Student: The target is heme oxygenase from Hyphomicrobiales: MTTSLRRFQLRERTAAAHAMVDAAIGDFTSLDNYRRYLTSLYRFRAPLEADLSADWSAVLGRWRPAAVADELRLDMIDLGVELPALERRGTPIGACDLLGTLYVLEGSSLGAQLLYKRARELGLSANYGARHLARQCARLKDWRAFLDILEADGQFDIEAATLASLSTFAAAASAFGARA

The starting nanobody, numbered sequentially, is: DVQLVESGGGLVQAGGSLRLSCAASGFTFSDYEMYWGRQAPGKGREWVSGITASGRHSAYASSVKGRFTISRDNAKNTLYLQMNNLKPEDTALYYCVKEEYIFSSVGFIPRAYDYWGQGTQVTVSS

Co-folded model of the target and the binder:
């Protein structure tokens, strides 16, 4: 009966999956934990960012999502973390899946401020070990831009977007939790 | 401290109009989506309308679409609800609502919850 903005609908529909990912991430109290976080984040983001490199301007206009895979690779090199083999799914991100996938990826930039503070407590910085976090910090402007795109899309399908968001959260949970 | 102070409620006859205002403080208003919610006597809270941080897009509950208009003035940190063609079933306590992010416990994505103001009473008589 009550109709809310599409972002609110996605938040409600994916809350349980979101909580599972939060529980899986762990903490940044040691460099070993941070190295595990880098490996897991790279496994999660690199394949998705490769799919997102396609031309989505018909939906996104001039706005582009955060892309941090290059910064992650440099951070991993700094900390002696070997790049893992990446598992790729046979199905690339489709047009119906784009906004639901981006809901998760752009939302994850909101958390980067706390994570970056934790990384700095370990002695890391925008020039060593924490480039990806520094790039993601202070992202409320880009989150707002994404939300306007989400609400403006004429082909938006809440069911398809929900399934894409849930799939993206599941990929994150797998990357952060299944490799313990 | 986040504060949301609603005003503009009152008693109005069916078919009448009211304009609600919400003065926001304690946060950067222009960074947040904002909502109106309401609670009728003896019923649960329901969402009425929402508006993006930029003000460019809005959504409405089906029961109010075409009669209510949400808007915001980011320079004045104020959210508005223009209510036209009011019906007795619109009688409720109306709340300004802000999504709040919890950054202190977040790993991957910040958790969010809804912060509800104090409310302003709208009573529509037949």
């Amino acid at each position: 009966m009550t109709t809310s903005l599409r972002r609110f609908q996605l938040r409600e529909r994916t809350a349980a999956a979101h909580a599972m990912v939060d529980a899986a991430i762990g903490d940044f109290t040691s460099l070993d934990n941070y190295r595990r976080y880098l490996t897991s984040l790279y496994r999660f983001r690199a394949p998705l960012e490769a799919d997102l490199s396609a031309d989505w301007s018909a939906v996104l206009g001039r706005w582009r999502p955060a892309a941090v895979a290059d910064e992650l690779r440099l951070d991993m090199i700094d900390l002696g973390v070997e790049l893992p083999a990446l598992e790729r799914r046979g199905t690339p991100i489709g047009a119906c899946d784009l906004l639901g996938t981006l809901y998760v990826l752009e939302g994850s930039s909101l958390g980067a401020q706390l994570l970056y503070k934790r990384a700095r407590e370990l002695g890391l910085s925008a020039n060593y070990g924490a480039r990806h976090l520094a790039r993601q910090c202070a992202r409320l402007k880009d989150w707002r831009a994404f939300l306007d795109i989400l609400e403006a899309d004429g082909q938006f399908d809440i069911e398809a977007a929900t399934l894409a968001s849930l799939s993206t959260f599941a990929a994150a949970a797998s990357a952060f939790g299944a490799r313990a | 401290d986040v504060q949301l102070v609603e005003s503009g409620g009152g008693l109005v006859q069916a078919g009448g109009s009211l304009r609600l205002s919400c003065a926001a403080s304690g946060f950067t208003f222009s960074d947040y989506e904002m909502y109106w919610g309401r609670q009728a006597p003896g019923k649960g809270r329901e969402w009425v309308s929402g508006i993006t941080a930029s003000g460019r897009h809005s959504a409405y509950a089906s029961s109010v679409k075409g009669r209510f208009t949400i808007s915001r003035d980011n320079a004045k940190n104020t959210l508005y609800l223009q209510m036209n063609n009011l019906k007795p079933e619109d009688t409720a306590l109306y709340y300004c609502v802000k999504e709040e992010y919890i950054f202190s416990s977040v790993g991957f994505i910040p958790r969010a919850y809804d912060y509800w103001g104090q409310g302003t009473q709208v009573t529509v008589s037949s």

Tutor: All structures and binding outcomes here are computational predictions, not measurements.

Student: The first round puts aspartate in place of Ala53, which touches target Arg144, and isoleucine in place of Pro110, which touches target Leu110 and Gly111. How would you describe the impact on binding?

Tutor: Strongly negative, most likely, so the starting design remains the current lead. No reliable bound structure emerges, and neither mutation can be singled out.

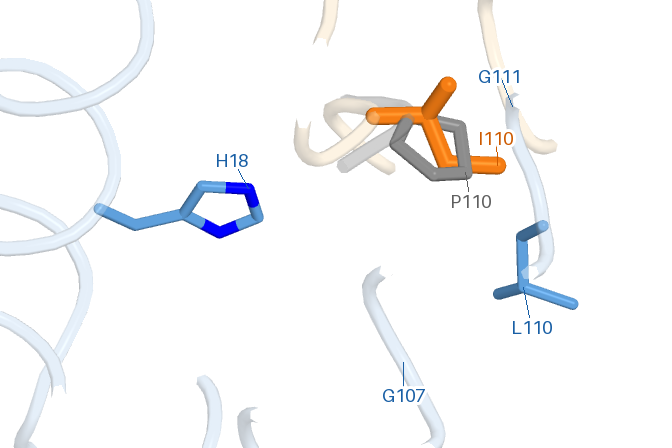
Isoleucine in place of Pro110 near target Leu110 and Gly111, with old side chains gray, new orange and target residues blue. Here and below, any dashes link polar atoms that lie close in one sampled model; the text counts only contacts that most of the models share.

Student: In CDR2, His57 hydrogen-bonds to target Asp148's backbone and lies against Glu151 and Ala152. How does asparagine in its place change binding?

Tutor: It boosts predicted binding, making this the current lead. Asn57 hydrogen-bonds to the Asp148 side chain, so a compact amide probably suits this acidic patch.

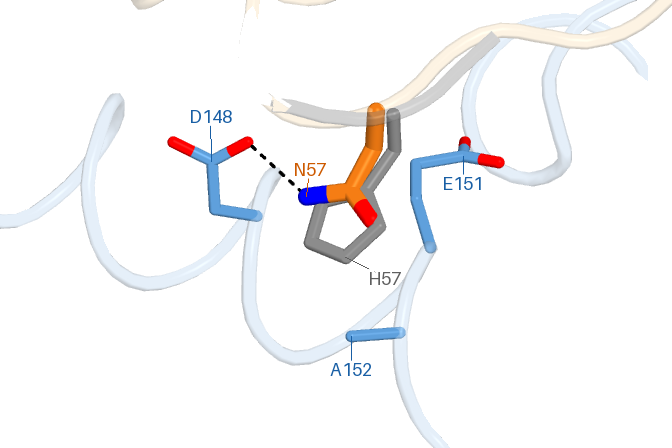
Asparagine in place of His57, with target Asp148, Glu151 and Ala152.

Student: In CDR3, Thr replaces Ser104 and Ser replaces Ala112, which only graze target Leu114 and Arg11, respectively. Is that likely to be harmful?

Tutor: No, likely beneficial, and both carry forward. Ser112's hydroxyl hydrogen-bonds to Arg11, a plausible source of the gain, though Thr104 may contribute.

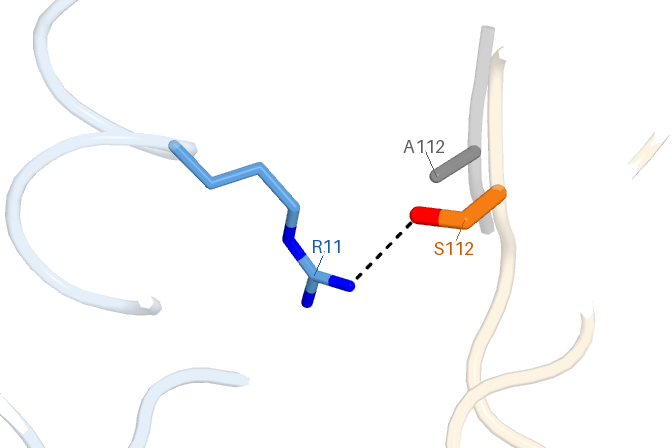
Serine in place of Ala112, with target Arg11.

Student: Next come aspartate in place of Ser30, proline in place of Ser105, serine in place of Val106 and phenylalanine in place of Ile109. The first three scarcely reach the target; Ile109 nestles among target His18, Val104 and Phe169. What is the impact?

Tutor: Positive, most likely, and all four join the current lead. Asp30 forms a salt bridge with target Arg144, Pro105's backbone hydrogen-bonds to target Arg118, and Ser106 meets target Ile25. Phe109 occupies the same pocket and keeps a backbone hydrogen bond to His18. The credit cannot be divided.

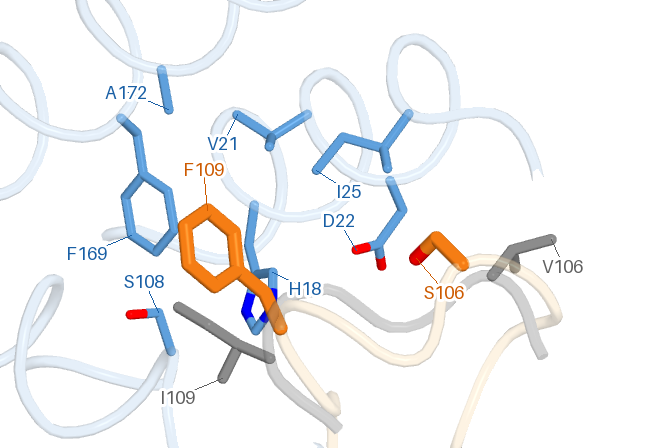
Phenylalanine in place of Ile109 and serine in place of Val106, with target His18, Ile25 and Phe169.

Student: Thr52 hydrogen-bonds to target Asp148, Phe103 touches target Gly111, Phe108 rests against target Ile25 and Phe44, and Asp114 pairs with target Arg11. What happens with phenylalanine, tryptophan, tyrosine and glycine in their respective places?

Tutor: Predicted binding erodes severely, with no trustworthy complex, and the current lead stands. Losing two polar anchors while adding bulk could explain it.

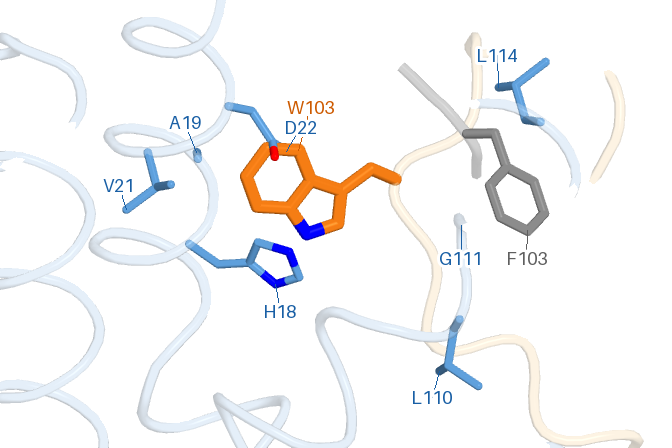
Tryptophan in place of Phe103, overlaid on the earlier pose, with target Leu110, Gly111 and Leu114.

Student: Is glutamate in place of Asp30, with threonine in place of Pro110, likely to hurt? The old residues contact target Arg144 and Leu110, respectively.

Tutor: Yes, likely harmful, so both are dropped. Glu30 keeps the charge but loses the salt bridge. Thr110 still touches Leu110 and adds a backbone hydrogen bond to target His18, but may loosen the loop.

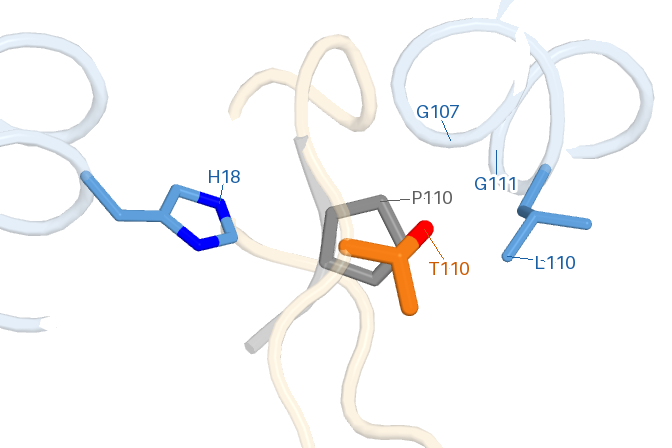
Threonine in place of Pro110, with target His18 and Leu110.

Student: Ser106 lies against target Ile25. What impact does leucine in its place have?

Tutor: Negligible, most likely, so serine stays. Leu106 contacts target Gly26 and Asp27 instead, apparently trading one modest contact for another.

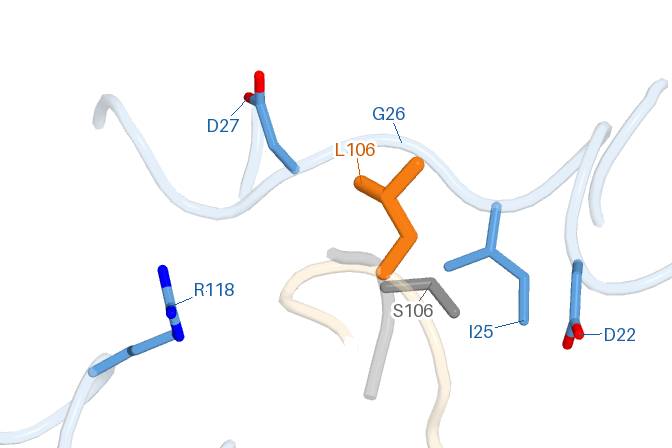
Leucine in place of Ser106, with target Ile25, Gly26 and Asp27.

Student: Tyr101 hydrogen-bonds to target Arg7 and touches target Leu110, while Pro105's backbone bonds to target Arg118. How do valine in place of Tyr101 and glutamate in place of Pro105 change binding?

Tutor: They erode it in the model, and neither is kept. Glu105 adds a salt bridge to Arg118, but Val101 has no stable contact. Losing tyrosine's reach or proline's stiffness may outweigh the new charge pair.

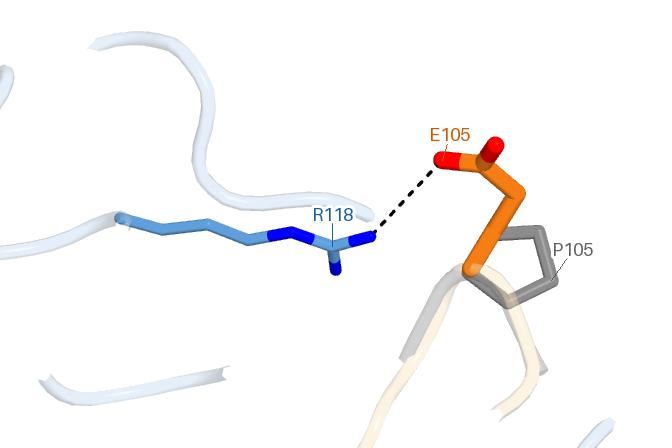
Glutamate in place of Pro105, with target Arg118.

Student: Now serine goes in place of Ile51 and Asp114, and tyrosine in place of Phe103 and Pro110. Ile51 skims target Leu5, Asp114 pairs with target Arg11, and the other two touch target Gly111 and Leu110. Is that harmful?

Tutor: Yes, probably, so the current lead holds. The tyrosines preserve those contacts, but the Arg11 salt bridge disappears, as does the bond from binder Phe109 to target His18. Either loss could matter.

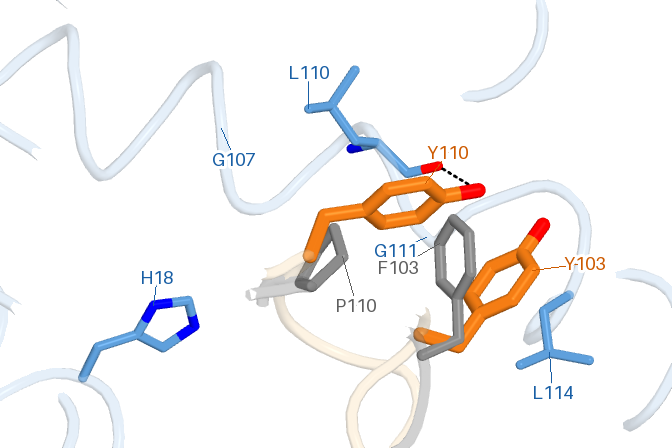
Tyrosines in place of Pro110 and Phe103, with target Leu110, Gly111 and Leu114.

Student: What about tryptophan in place of Pro110, beside target Leu110, and tyrosine in place of Arg111, which forms a salt bridge with target Asp22?

Tutor: The impact is most likely negative, and both are discarded. Trp110 takes over the backbone bond to target His18 from Phe109, suggesting a shifted loop. Tyr111 touches Asp22 but cannot complement its charge.

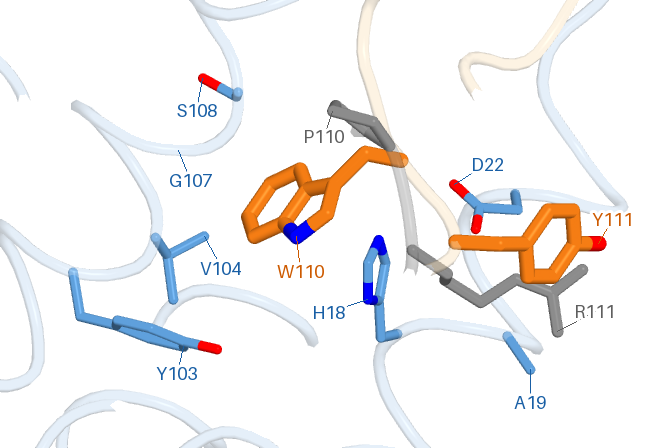
Tryptophan in place of Pro110 and tyrosine in place of Arg111, with target His18 and Asp22.

Student: In CDR1, Glu33 touches target Leu5 and Leu147, close to target Glu151. How does isoleucine in its place change binding, together with lysine in place of Arg111, Asp22's partner?

Tutor: The pair boosts predicted binding and enters the current lead. Ile33 keeps both leucine contacts and adds target Arg7 and Phe8, while Lys111 preserves the salt bridge. A hydrophobic side chain plausibly fits better and avoids repelling Glu151, though its effect isn't isolated.

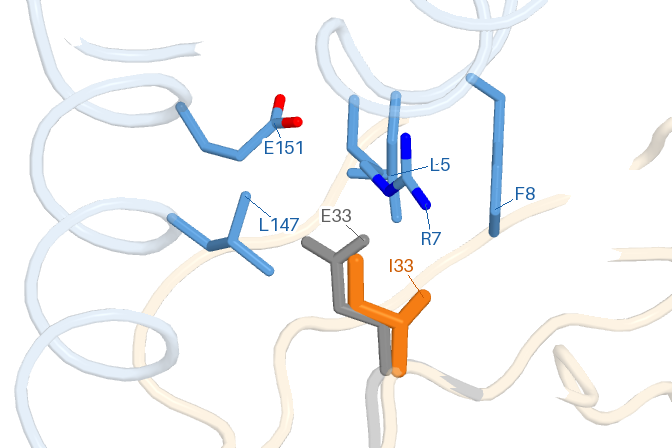
Isoleucine in place of Glu33, with target Leu5, Phe8, Leu147 and Glu151.

Student: Pro105 now touches target Asp27, and Phe109 reaches target Tyr103 and Trp143. Is restoring serine at 105 and isoleucine at 109 likely to be harmful?

Tutor: Yes, likely harmful, so the current lead is unchanged. Both backbone hydrogen bonds survive, but those three contacts go. Phenylalanine probably fills the aromatic pocket better, and proline may steady the loop.

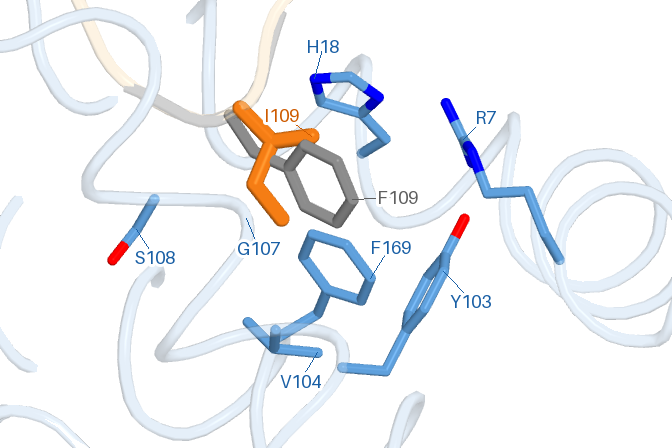
Isoleucine in place of Phe109, with target His18, Tyr103, Val104 and Phe169.

Student: Binder Gly107 only brushes the target helix around Gly111 and Leu115. What is the impact of lysine in its place?

Tutor: Strongly negative, most likely, so glycine stays. Lys107 contacts target Asp22, while binder Thr104 loses its hydrogen bond to Asp22 and Pro105 loses its bond to target Arg118. There seems to be little room for a long side chain.

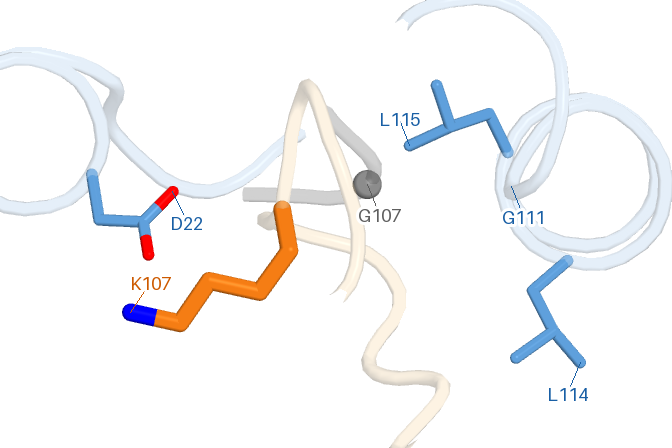
Lysine in place of Gly107, with target Asp22, Gly111, Leu114 and Leu115.

Student: Asp30 now hardly meets target Arg144, while Glu99 forms salt bridges with target Arg7 and Arg11. How do glutamate in place of Asp30 and proline in place of Glu99 change binding?

Tutor: Predicted binding falls sharply, with no dependable structure, and neither is retained. I suspect Pro99, which removes the charge and constrains the backbone, but Glu30 also appeared in an earlier setback.

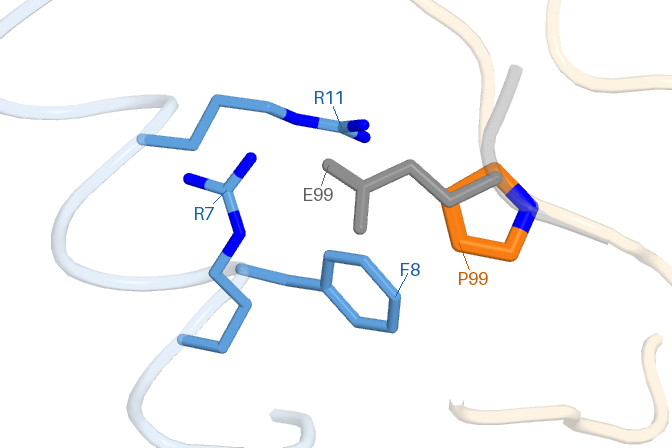
Proline in place of Glu99, overlaid on the earlier pose, with target Arg7, Phe8 and Arg11.

Student: Is alanine in place of Pro110, which touches target Leu110, likely to be harmful by itself?

Tutor: Yes, likely very harmful, so proline stays. Ala110 keeps that contact, yet its neighbors Phe109 and Lys111 lose target Trp143 and Ala19, respectively. Proline probably shapes the loop, consistent with every variant replacing it faring worse.

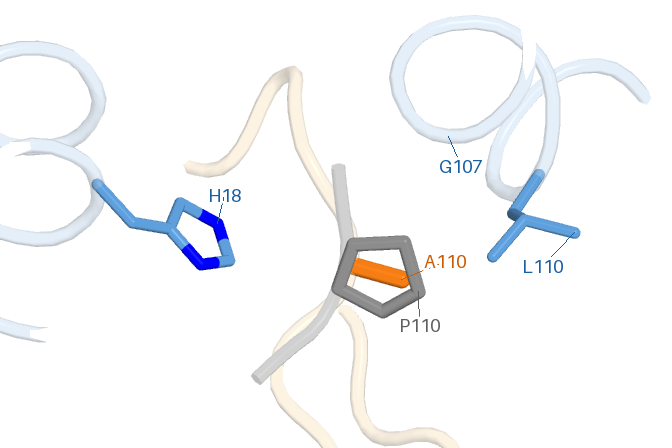
Alanine in place of Pro110, with target His18, Gly107 and Leu110.

Student: Asn57 hydrogen-bonds to target Asp148, and Thr104 to target Asp22. What is the impact of phenylalanine in place of Asn57 and serine in place of Thr104?

Tutor: Strongly negative, most likely, and both are rejected. Phe57 lies against the acidic patch without hydrogen-bonding, and Ser104 barely reaches Asp22. Both losses may contribute.

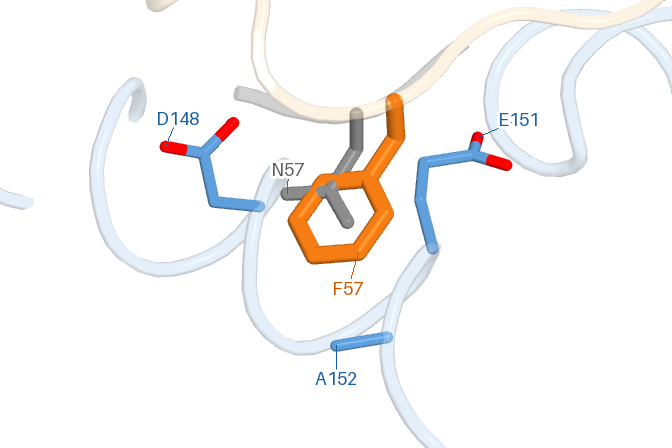
Phenylalanine in place of Asn57, with target Asp148, Glu151 and Ala152.

Student: Which design comes out best overall?

Tutor: The round eleven design, predicted to bind far better than the start, with a confidently modelled interface. It carries Asp30, Ile33, Asn57, Thr104, Pro105, Ser106, Phe109, Lys111 and Ser112: DVQLVESGGGLVQAGGSLRLSCAASGFTFDDYIMYWGRQAPGKGREWVSGITASGRNSAYASSVKGRFTISRDNAKNTLYLQMNNLKPEDTALYYCVKEEYIFTPSGFFPKSYDYWGQGTQVTVSS

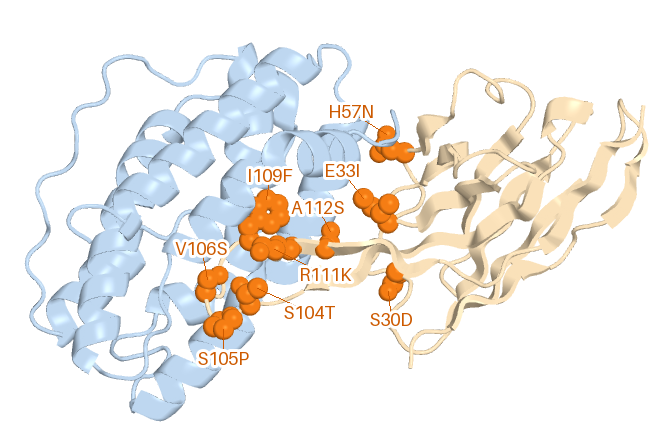
The final complex, with the target pale blue, the binder pale orange and side chains differing from the start as orange spheres.

Student: What does this target want from a binder?

Tutor: The predictions favor a CDR3 that sets Phe108 against target Val21, Ile25 and Phe44, and Phe109 against target His18, Tyr103 and Trp143, with Gly107 and Pro110 apparently shaping the loop. They also favor hydrophobic Ile33 beside target Leu5, Phe8 and Leu147.

Around these, charged target residues want complementary partners: binder Glu99 for Arg7 and Arg11, Asp114 and Ser112 for Arg11, Lys111 and Thr104 for Asp22, and Thr52, Ser54, Arg56 and Asn57 for Asp148. Position 106 tolerates serine or leucine.

The clearest things to avoid are replacing Pro110 and putting a long side chain at 107. Stripping salt bridges or swapping CDR2's hydrogen bonders for phenylalanine also looks costly, though that evidence comes from combined mutations.